Substitutions in a minibinder against TsaE

The target is tRNA threonylcarbamoyladenosine biosynthesis protein TsaE, from Planctomycetaceae.

Target sequence: MLEKQLNTFLANELETLKAGRFLGMSCQEPLIVLLSGQLGAGKTTLTRGIVEGLGGVIDDVSSPTFTLIHEYQARLSVYHLDTYRLKTSAEFFELGVDELLESEAVVLIEWPELVSEYLPADRLEIEIFHQPENTRELTAQATGPTACRVLEKWRELLRDP

Starting binder sequence: MKLTARQIDRRGTRIAIRTYRRYRKEIRRIVGEDNEELLEAVLKATFKAIKAAVKEALEEERQ

This is the structural model for those sequences.
């Protein structure tokens, strides 16, 4: 519990991107990442950073709200899901996520609340909050061993001046 | 070949999702097509049960 949480302040969009880059650099094995936060909080910017940190090209990283799933090529494949428009958990089961879980990939899910109980337990849960003066607070919690290893590496990168 | 705890968890989740999809028409026929609240409850219960059973079976093979 004590070493399973991380909080950090993001002064601007560039810092959100940099935080994502450090997270991507911390990923050496498949990981489930849940991204919560209000519209415009920086979830997709963080995702761009993660793809960049994994060595991928960020030009096409965008929210998959209407297409539901985007795939980005990187050191580990990145599947970027947005479940905002799903009305039921049954619709989630129809997306073929079971097939994504067979792959050796980073699976990033925006708006995860409807579906979070139907995902593997070992994951990194991230929330980005709006704060005054167009700043952000980011909190993260690791819920299993793989996520804990990634969180520890990410914490080190964020703290190393 | 020895499965890790992560592999067991992911495989259990995958199988639980796949099993529900294989039987969803039967479940809907029993529940009623318009009873989304009951469908959601049945989905949650069956996912949990299947995942637990699969994980237990995989843990036994790991031994």
């Amino acid at each position: 519990m004590l070493e399973k949480q991380l909080n950090t302040f993001l002064a601007n969009e560039l810092e959100t991107l940099k935080a994502g880059r450090f997270l991507g650099m911390s990923c050496q094995e498949p990981l489930i990442v849940l991204l919560s936060g209000q519209l415009g909080a920086g979830k997709t910017t963080l995702t761009r950073g993660i793809v960049e940190g994994l060595g991928g090209v960020i030009d096409d990283v965008s929210s998959p709200t209407f297409t539901l799933i985007h795939e980005y090529q990187a050191r580990l494949s990145v599947y970027h899901l947005d479940t905002y428009r799903l009305k039921t958990s049954a619709e989630f089961f129809e997306l073929g996520v079971d097939e994504l879980l067979e792959s050796e990939a980073v699976v990033l899910i925006e708006w995860p609340e409807l579906v979070s109980e139907y995902l593997p337990a070992d994951r990194l849960e991230i929330e980005i909050f709006h704060q005054p003066e167009n700043t952000r607070e980011l909190t993260a919690q690791a819920t299993g061993p793989t996520a804990c290893r990634v969180l520890e590496k990410w914490r080190e990168l964020l703290r190393d001046p | 070949m020895k499965l890790t705890a992560r592999q067991i968890d992911r495989r259990g989740t995958r199988i639980a999702i796949r099993t529900y999809r294989r039987y969803r028409k039967e479940i809907r026929r029993i529940v009623g097509e318009d009873n989304e609240e009951l469908l959601e409850a049945v989905l949650k219960a069956t996912f949990k049960a299947i995942k637990a059973a699969v994980k237990e079976a995989l843990e036994e093979e790991r031994q």

All the structures and effects on binding described here are computed predictions, not laboratory measurements.

1. Would a variant carrying Asp9Arg and Lys44Met hurt the binder's grip on the target? Yes, predicted binding is far weaker than for the starting design, which remains our reference, the best design so far. In the reference, Asp9 on the binder's first helix touches target Pro120 and hydrogen-bonds to the backbone of target Ala121, while Lys44 on the second helix forms a salt bridge with target Glu117. The variant cannot be placed reliably on the target, so we have no new contacts to inspect. Reversing one charge and removing the other could each do harm, and we cannot divide the blame.

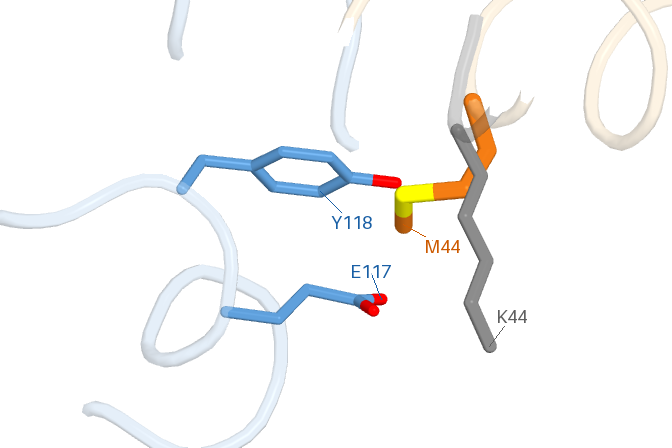
Lys44Met beside target Glu117 and Tyr118, with the variant laid onto the reference's pose, the old side chain in gray, the new one in orange and target residues in blue. Here and below, any dashes link polar atoms that lie close in one sampled model; a bond that most other predictions lack is treated as absent in the text.

2. If Phe47Ala went into the binder, would the complex be more or less stable? Much less stable, by prediction, so the reference stands. Phe47, on the binder's second helix, rests against target Phe93 and Tyr118, bringing aromatic rings together. With alanine there, no dependable binding arrangement emerges. A lone methyl group presumably cannot cover the nonpolar surface that the ring covers.

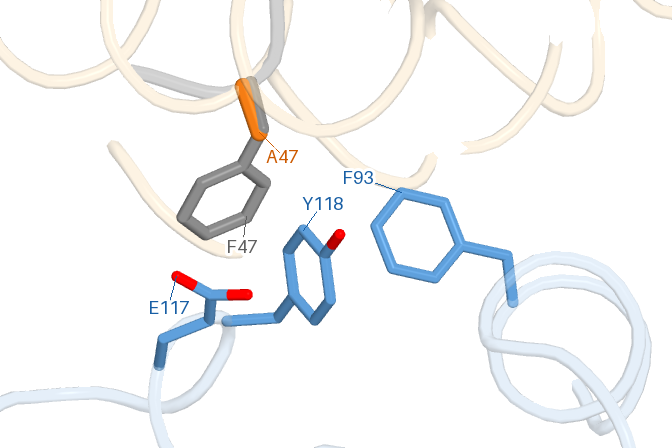
Phe47Ala with target Phe93, Glu117 and Tyr118.

3. Would the binder bind better or worse after Ile17Val? Far worse, according to the prediction, and valine is not kept. Ile17, on the binder's first helix, lies against target Phe93 and Asp98. Valine keeps both partners and adds target Val97, and binder Asp9 gains a hydrogen bond to the backbone of target Asp122. However, binder Leu43 loses touch with target Ala90 and Tyr118. The local contacts do not explain so large a loss, though the smaller side chain may alter how the helices sit.

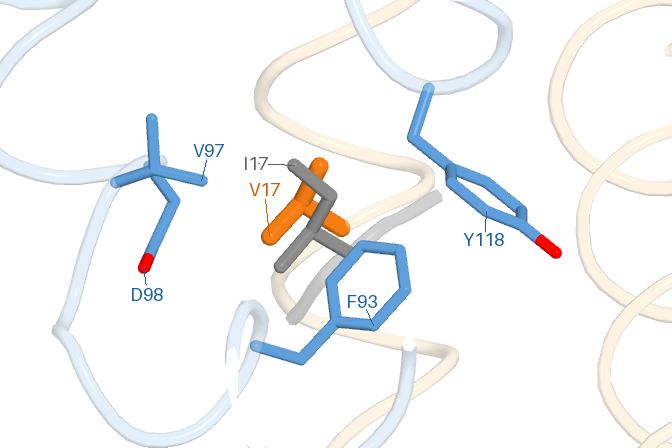
Ile17Val with target Phe93, Val97, Asp98 and Tyr118.

4. Say we engineer Ile17Leu into the binder. Gain, loss, or no real change? A predicted gain, and this variant becomes the reference. Leucine retains target Phe93 and Asp98 and adds Val97, just as valine does. Elsewhere, binder Arg6, Arg14 and Arg21 pick up target Asp122, Leu101 and Gly96 respectively, although binder Asp9 leaves target Pro120 and Arg21 loses its hydrogen bond to the backbone of target Phe93. Since valine and leucine touch the same residues with opposite results, shape probably matters: leucine keeps isoleucine's volume but branches farther from the backbone, which also suits a helix.

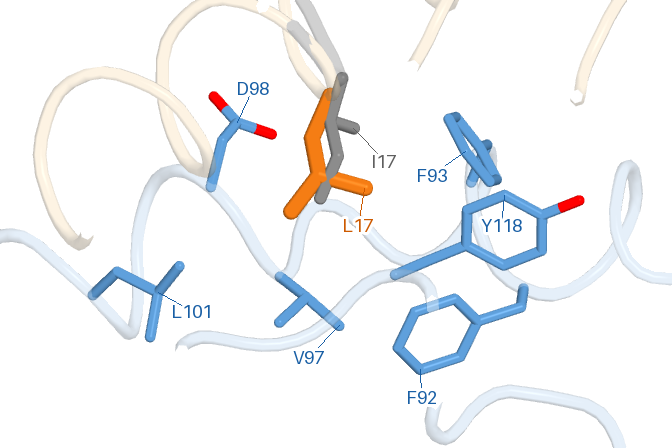
Ile17Leu with target Phe92, Phe93, Val97, Asp98, Leu101 and Tyr118.

5. Should Arg24Tyr be considered a gain-of-binding variant? No, on this reference it is predicted to lose binding, and it is set aside. Arg24, on the binder's first helix, forms a salt bridge with target Glu94. Tyrosine touches Glu94 and target Ala90, but makes no polar bond to replace that bridge. Binder Glu40 also loses a hydrogen bond to the backbone of Ala90, and binder Leu43 parts from target Tyr118. In these surroundings, the ring's added packing seems too little to pay for what is lost.

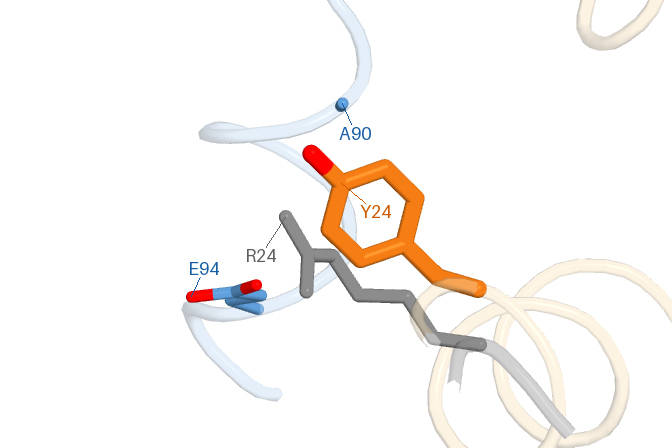
Arg24Tyr with target Ala90 and Glu94.

6. What happens to binding if we go with Phe47Leu? It is predicted to get much weaker, so phenylalanine stays. Leucine still meets target Tyr118 but does not reach target Phe93 as the ring does. Nearby, binder Lys44 shifts its packing from target Glu117 to Tyr118. Taken with the alanine result, this suggests that being nonpolar is not enough here, and that the site favors a large, flat side chain.

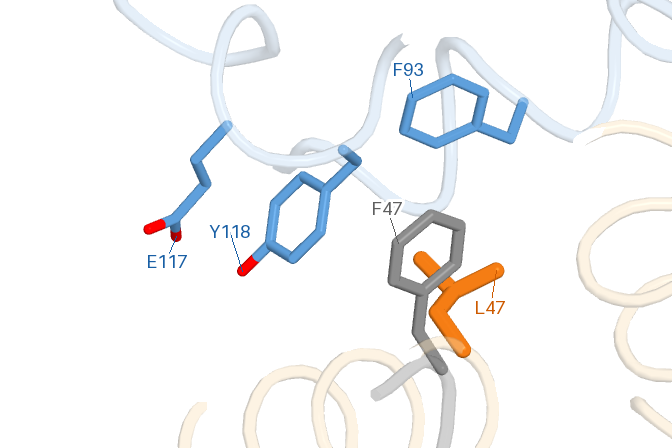
Phe47Leu with target Phe93, Glu117 and Tyr118.

7. Would Arg14Lys together with Arg21Leu loosen the binder's hold? Yes, modelled binding falls sharply, and neither is kept. Both binder arginines face an acidic stretch of the target, with Arg14 bridging to Glu102 and Arg21 to Asp98 and Glu99. Lys14 bridges to target Glu99 instead and loses target Leu101, while Leu21 touches only target Phe93. Binder Arg6 also gives up its bonds to target Pro30 and Asp122. Removing a positive charge beside so many carboxylates is a plausible cause, but this variant does not separate the substitutions.

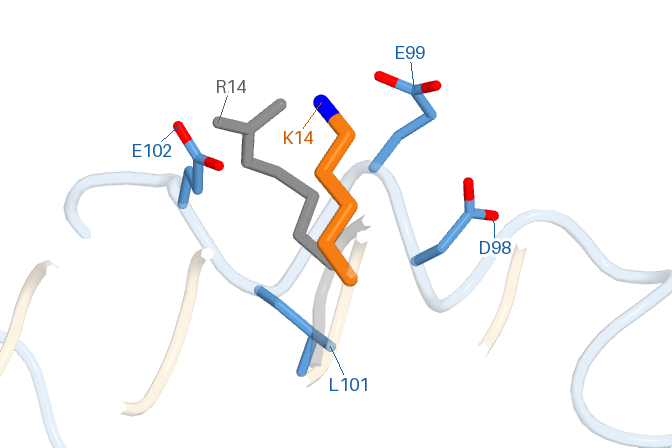
Arg14Lys with target Asp98, Glu99, Leu101 and Glu102.

8. With Lys44Leu in the binder, is the complex more or less stable? The computed complex is far less stable, and the reference keeps its lysine. Leucine lies against target Glu117 and Tyr118, but cannot form lysine's salt bridge with Glu117. Binder Arg6, Glu40 and Leu43 lose contacts too. The charge pair appears to be worth more than extra nonpolar packing, which would also fit the earlier variant containing Lys44Met.

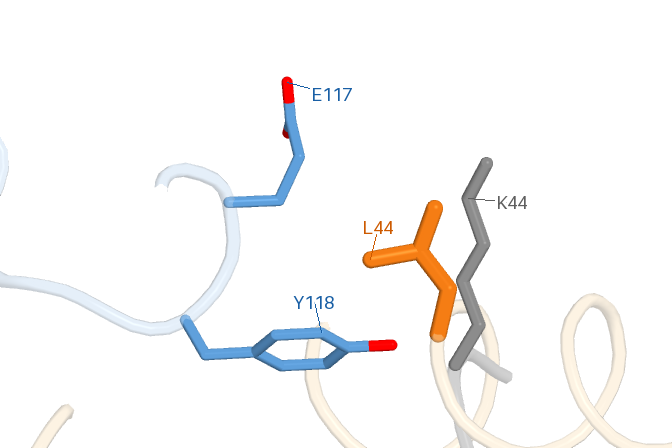
Lys44Leu with target Glu117 and Tyr118.

9. Does the binder do better or worse after Lys48Ile? Neither, as binding is expected to be similar, and the reference is unchanged. Binder Lys48 only grazes target Glu117, and isoleucine makes no consistent contact with the target. Although just one helical turn from Lys44, this lysine seems to sit at the rim of the interface, where its charge contributes little.

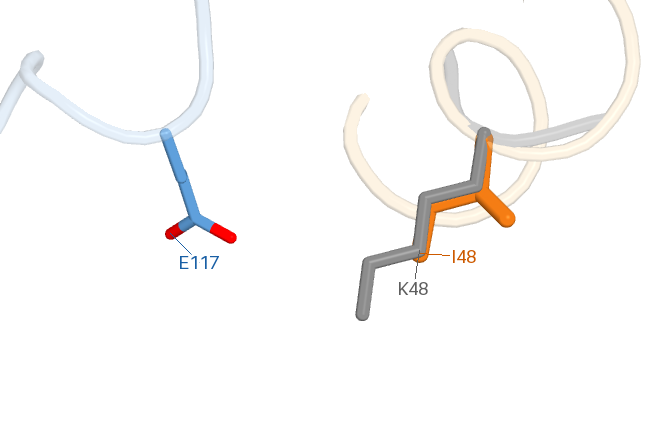
Lys48Ile with target Glu117.

10. Suppose we put Arg10Trp into the binder. Is that a gain, a loss, or no real change? A gain in predicted binding, and this variant is the new reference. Arg10, on the binder's first helix, touches target Leu101 and hydrogen-bonds to its backbone. Tryptophan gives up that bond but spreads across target Pro30, Leu31, Ile32, Leu101 and Pro120. Its broad ring probably buries this hydrophobic patch better than a charged side chain can. The neighbors adjust as well: binder Arg6 loses its salt bridge with target Asp122, while binder Asp9 gains a hydrogen bond to that residue's backbone.

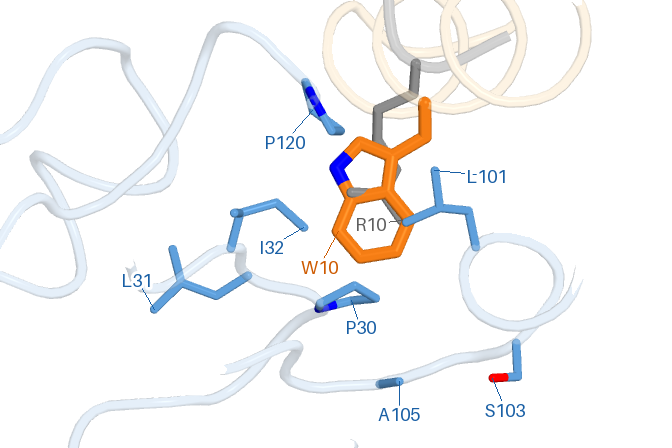
Arg10Trp with target Pro30, Leu31, Ile32, Leu101 and Pro120.

11. Does Arg18Asp with Glu36Gln count as a gain-of-binding variant? No, it loses binding in the prediction, and both substitutions are dropped. Binder Arg18 forms salt bridges with target Asp98 and Glu102, whereas aspartate loses both and puts a negative charge close to Asp98. Binder residue 36 merely brushes target Thr88, as either glutamate or glutamine. Repulsion at position 18 is therefore the likelier cause, although it is not tested alone.

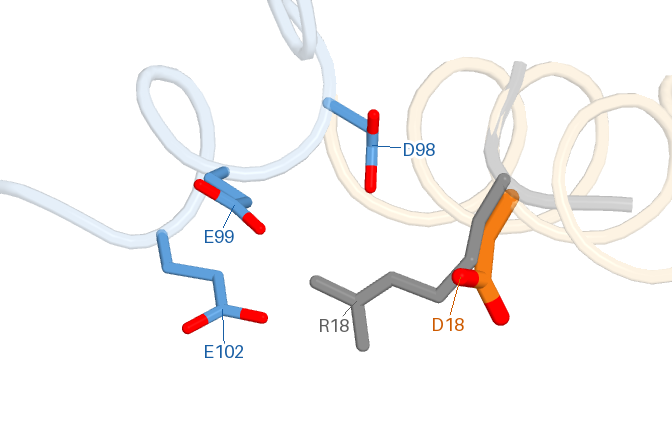
Arg18Asp with target Asp98, Glu99 and Glu102.

12. What happens if we go with Tyr20Met and Arg24Tyr together? Predicted binding improves, and both enter the reference. Binder Tyr20 touches target Ala90 and Phe93, while methionine keeps only Phe93. Binder Arg24 by now just leans on target Glu94, with no salt bridge, whereas Tyr24 covers Ala90, Phe93 and Glu94 and hydrogen-bonds to the last. Binder Leu17 also reaches target Phe92, though binder Arg18 loses its salt bridges. Why might Arg24Tyr fare differently than before? The slimmer methionine may leave room for the ring, and there is no longer a bridge at position 24 to sacrifice. But Trp10 has also arrived since then, and Tyr20Met is not tried alone, so the credit goes to the pair in this setting.

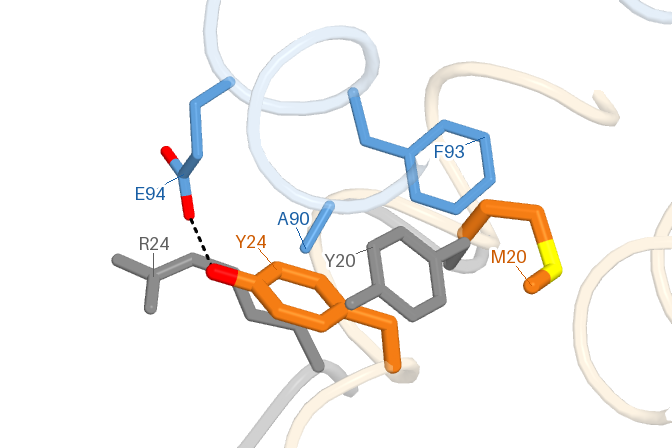
Arg24Tyr and Tyr20Met with target Ala90, Phe93 and Glu94, the old binder laid onto the new pose.

13. Would Lys51Arg hurt the binder's grip? No, predicted binding holds steady, and the reference stays as it is. Lys51, on the binder's second helix, only skims target Leu119, Pro120 and Ala121, while arginine hydrogen-bonds to the backbone of target Glu117 and Leu119. These new bonds bring no clear benefit, perhaps because at the edge of an interface they mostly replace bonds to water.

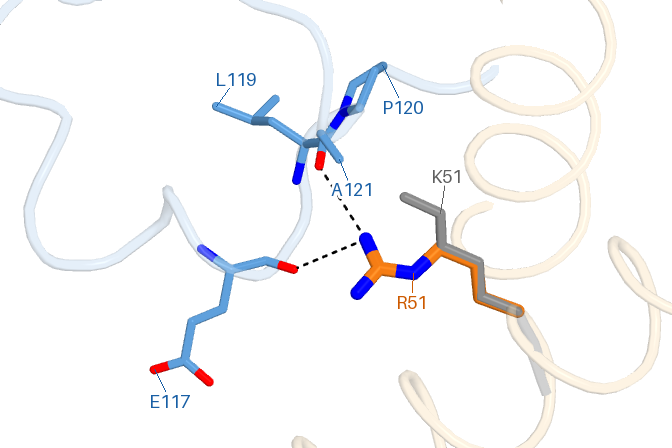
Lys51Arg with target Glu117, Leu119, Pro120 and Ala121.

14. If Arg21Lys goes into the binder, is the complex more or less stable? About equally stable, as computed, so arginine is retained. Binder Arg21 lies against target Phe93 and forms a salt bridge with target Asp98, and lysine keeps only the Phe93 contact. That particular bridge thus looks dispensable, possibly because lysine still supplies a long side chain and a positive charge near the target's acidic residues.

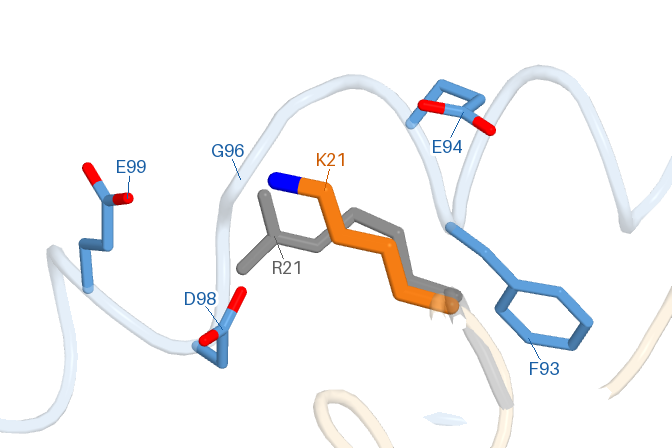
Arg21Lys with target Phe93, Glu94, Gly96, Asp98 and Glu99.

15. Is binding better or worse after Lys48Gln? Neither, since the prediction is much the same, and the substitution is not carried forward. Like the binder's lysine, glutamine makes only glancing contact with target Glu117. This agrees with the isoleucine result in suggesting that little depends on this side chain.

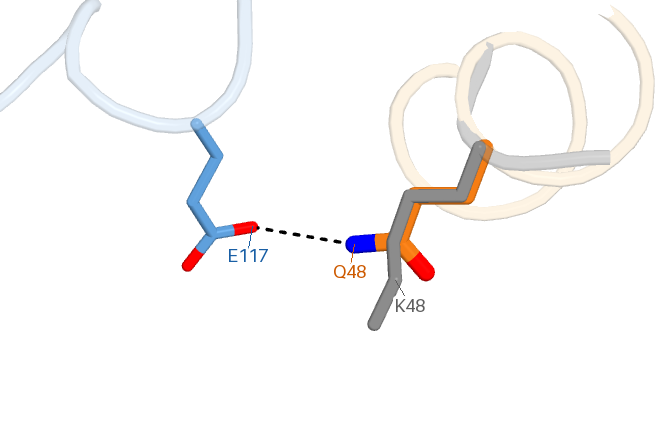
Lys48Gln with target Glu117.

16. Say we build Arg21Gln into the binder. Gain, loss, or no real change? A large predicted loss, so the reference keeps arginine. Where binder Arg21 engages target Phe93 and Asp98, the glutamine variant yields no trustworthy placement from which to read contacts. Lysine is tolerated here, while neutral glutamine and the earlier variant containing Arg21Leu both fare badly. We can infer that positive charge matters at this position, even without a specific salt bridge.

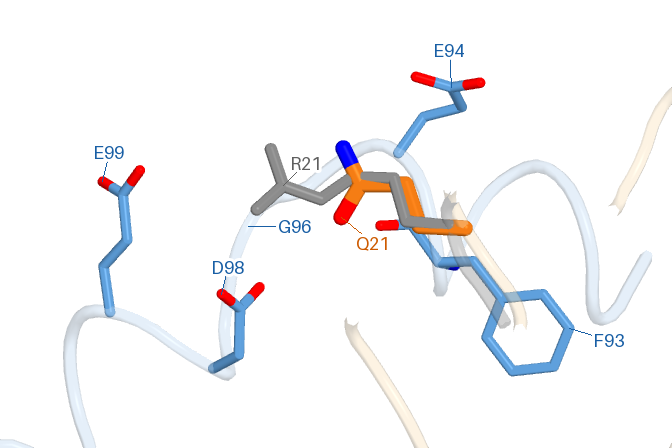
Arg21Gln with target Phe93, Glu94, Gly96, Asp98 and Glu99, the variant laid onto the reference's pose.

17. Should we call Arg28Asp with Lys48Asn a gain-of-binding variant? No, the predicted effect is neutral, and neither is adopted. Binder Arg28 and Lys48 lie just within reach of target Ala90 and Glu117 respectively, and neither replacement holds a lasting contact. Farther off, binder Arg6 regains a salt bridge with target Asp122, while binder Asp9 loses its packing against target Pro120 and Ala121. Even a charge reversal is tolerated in this pair, probably because both positions are peripheral.

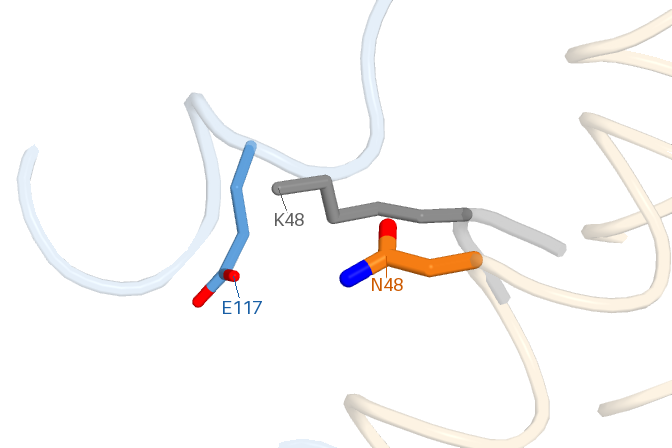
Lys48Asn with target Glu117.

The best design overall is variant 12, which carries Arg10Trp, Ile17Leu, Tyr20Met and Arg24Tyr and is predicted to bind far better than the starting design.

Final binder sequence: MKLTARQIDWRGTRIALRTMRRYYKEIRRIVGEDNEELLEAVLKATFKAIKAAVKEALEEERQ

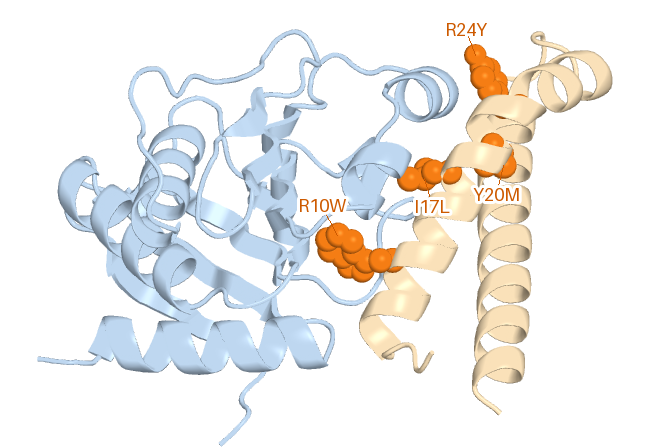
The whole final complex, with the target in pale blue, the binder in pale orange and the side chains that differ from the start as orange spheres.

So what does this target want from a binder? The predictions favor well-fitted nonpolar and aromatic side chains along the first helix. Tryptophan at binder position 10 covers the target patch around Pro30, Ile32, Leu101 and Pro120, and leucine at 17 meets target Phe92, Phe93 and Val97. Methionine at 20 and tyrosine at 24 are favored as a pair around target Phe93, with the tyrosine bonding to target Glu94. On the second helix, the preference is for phenylalanine at 47 against target Tyr118.

Around that core, the predictions favor positive charge facing the target's acids: lysine at binder position 44 for target Glu117, and arginine or lysine at 21 near target Asp98. Binder Asp9, Arg14 and Arg18 also seem worth keeping, though the evidence comes only from paired substitutions. The predictions argue against shrinking binder residue 17 or 47, neutralizing 21 or 44 and, probably, placing an acid at 18. Binder rim positions 28, 48 and 51 accept the substitutions tried, with no expected gain in binding.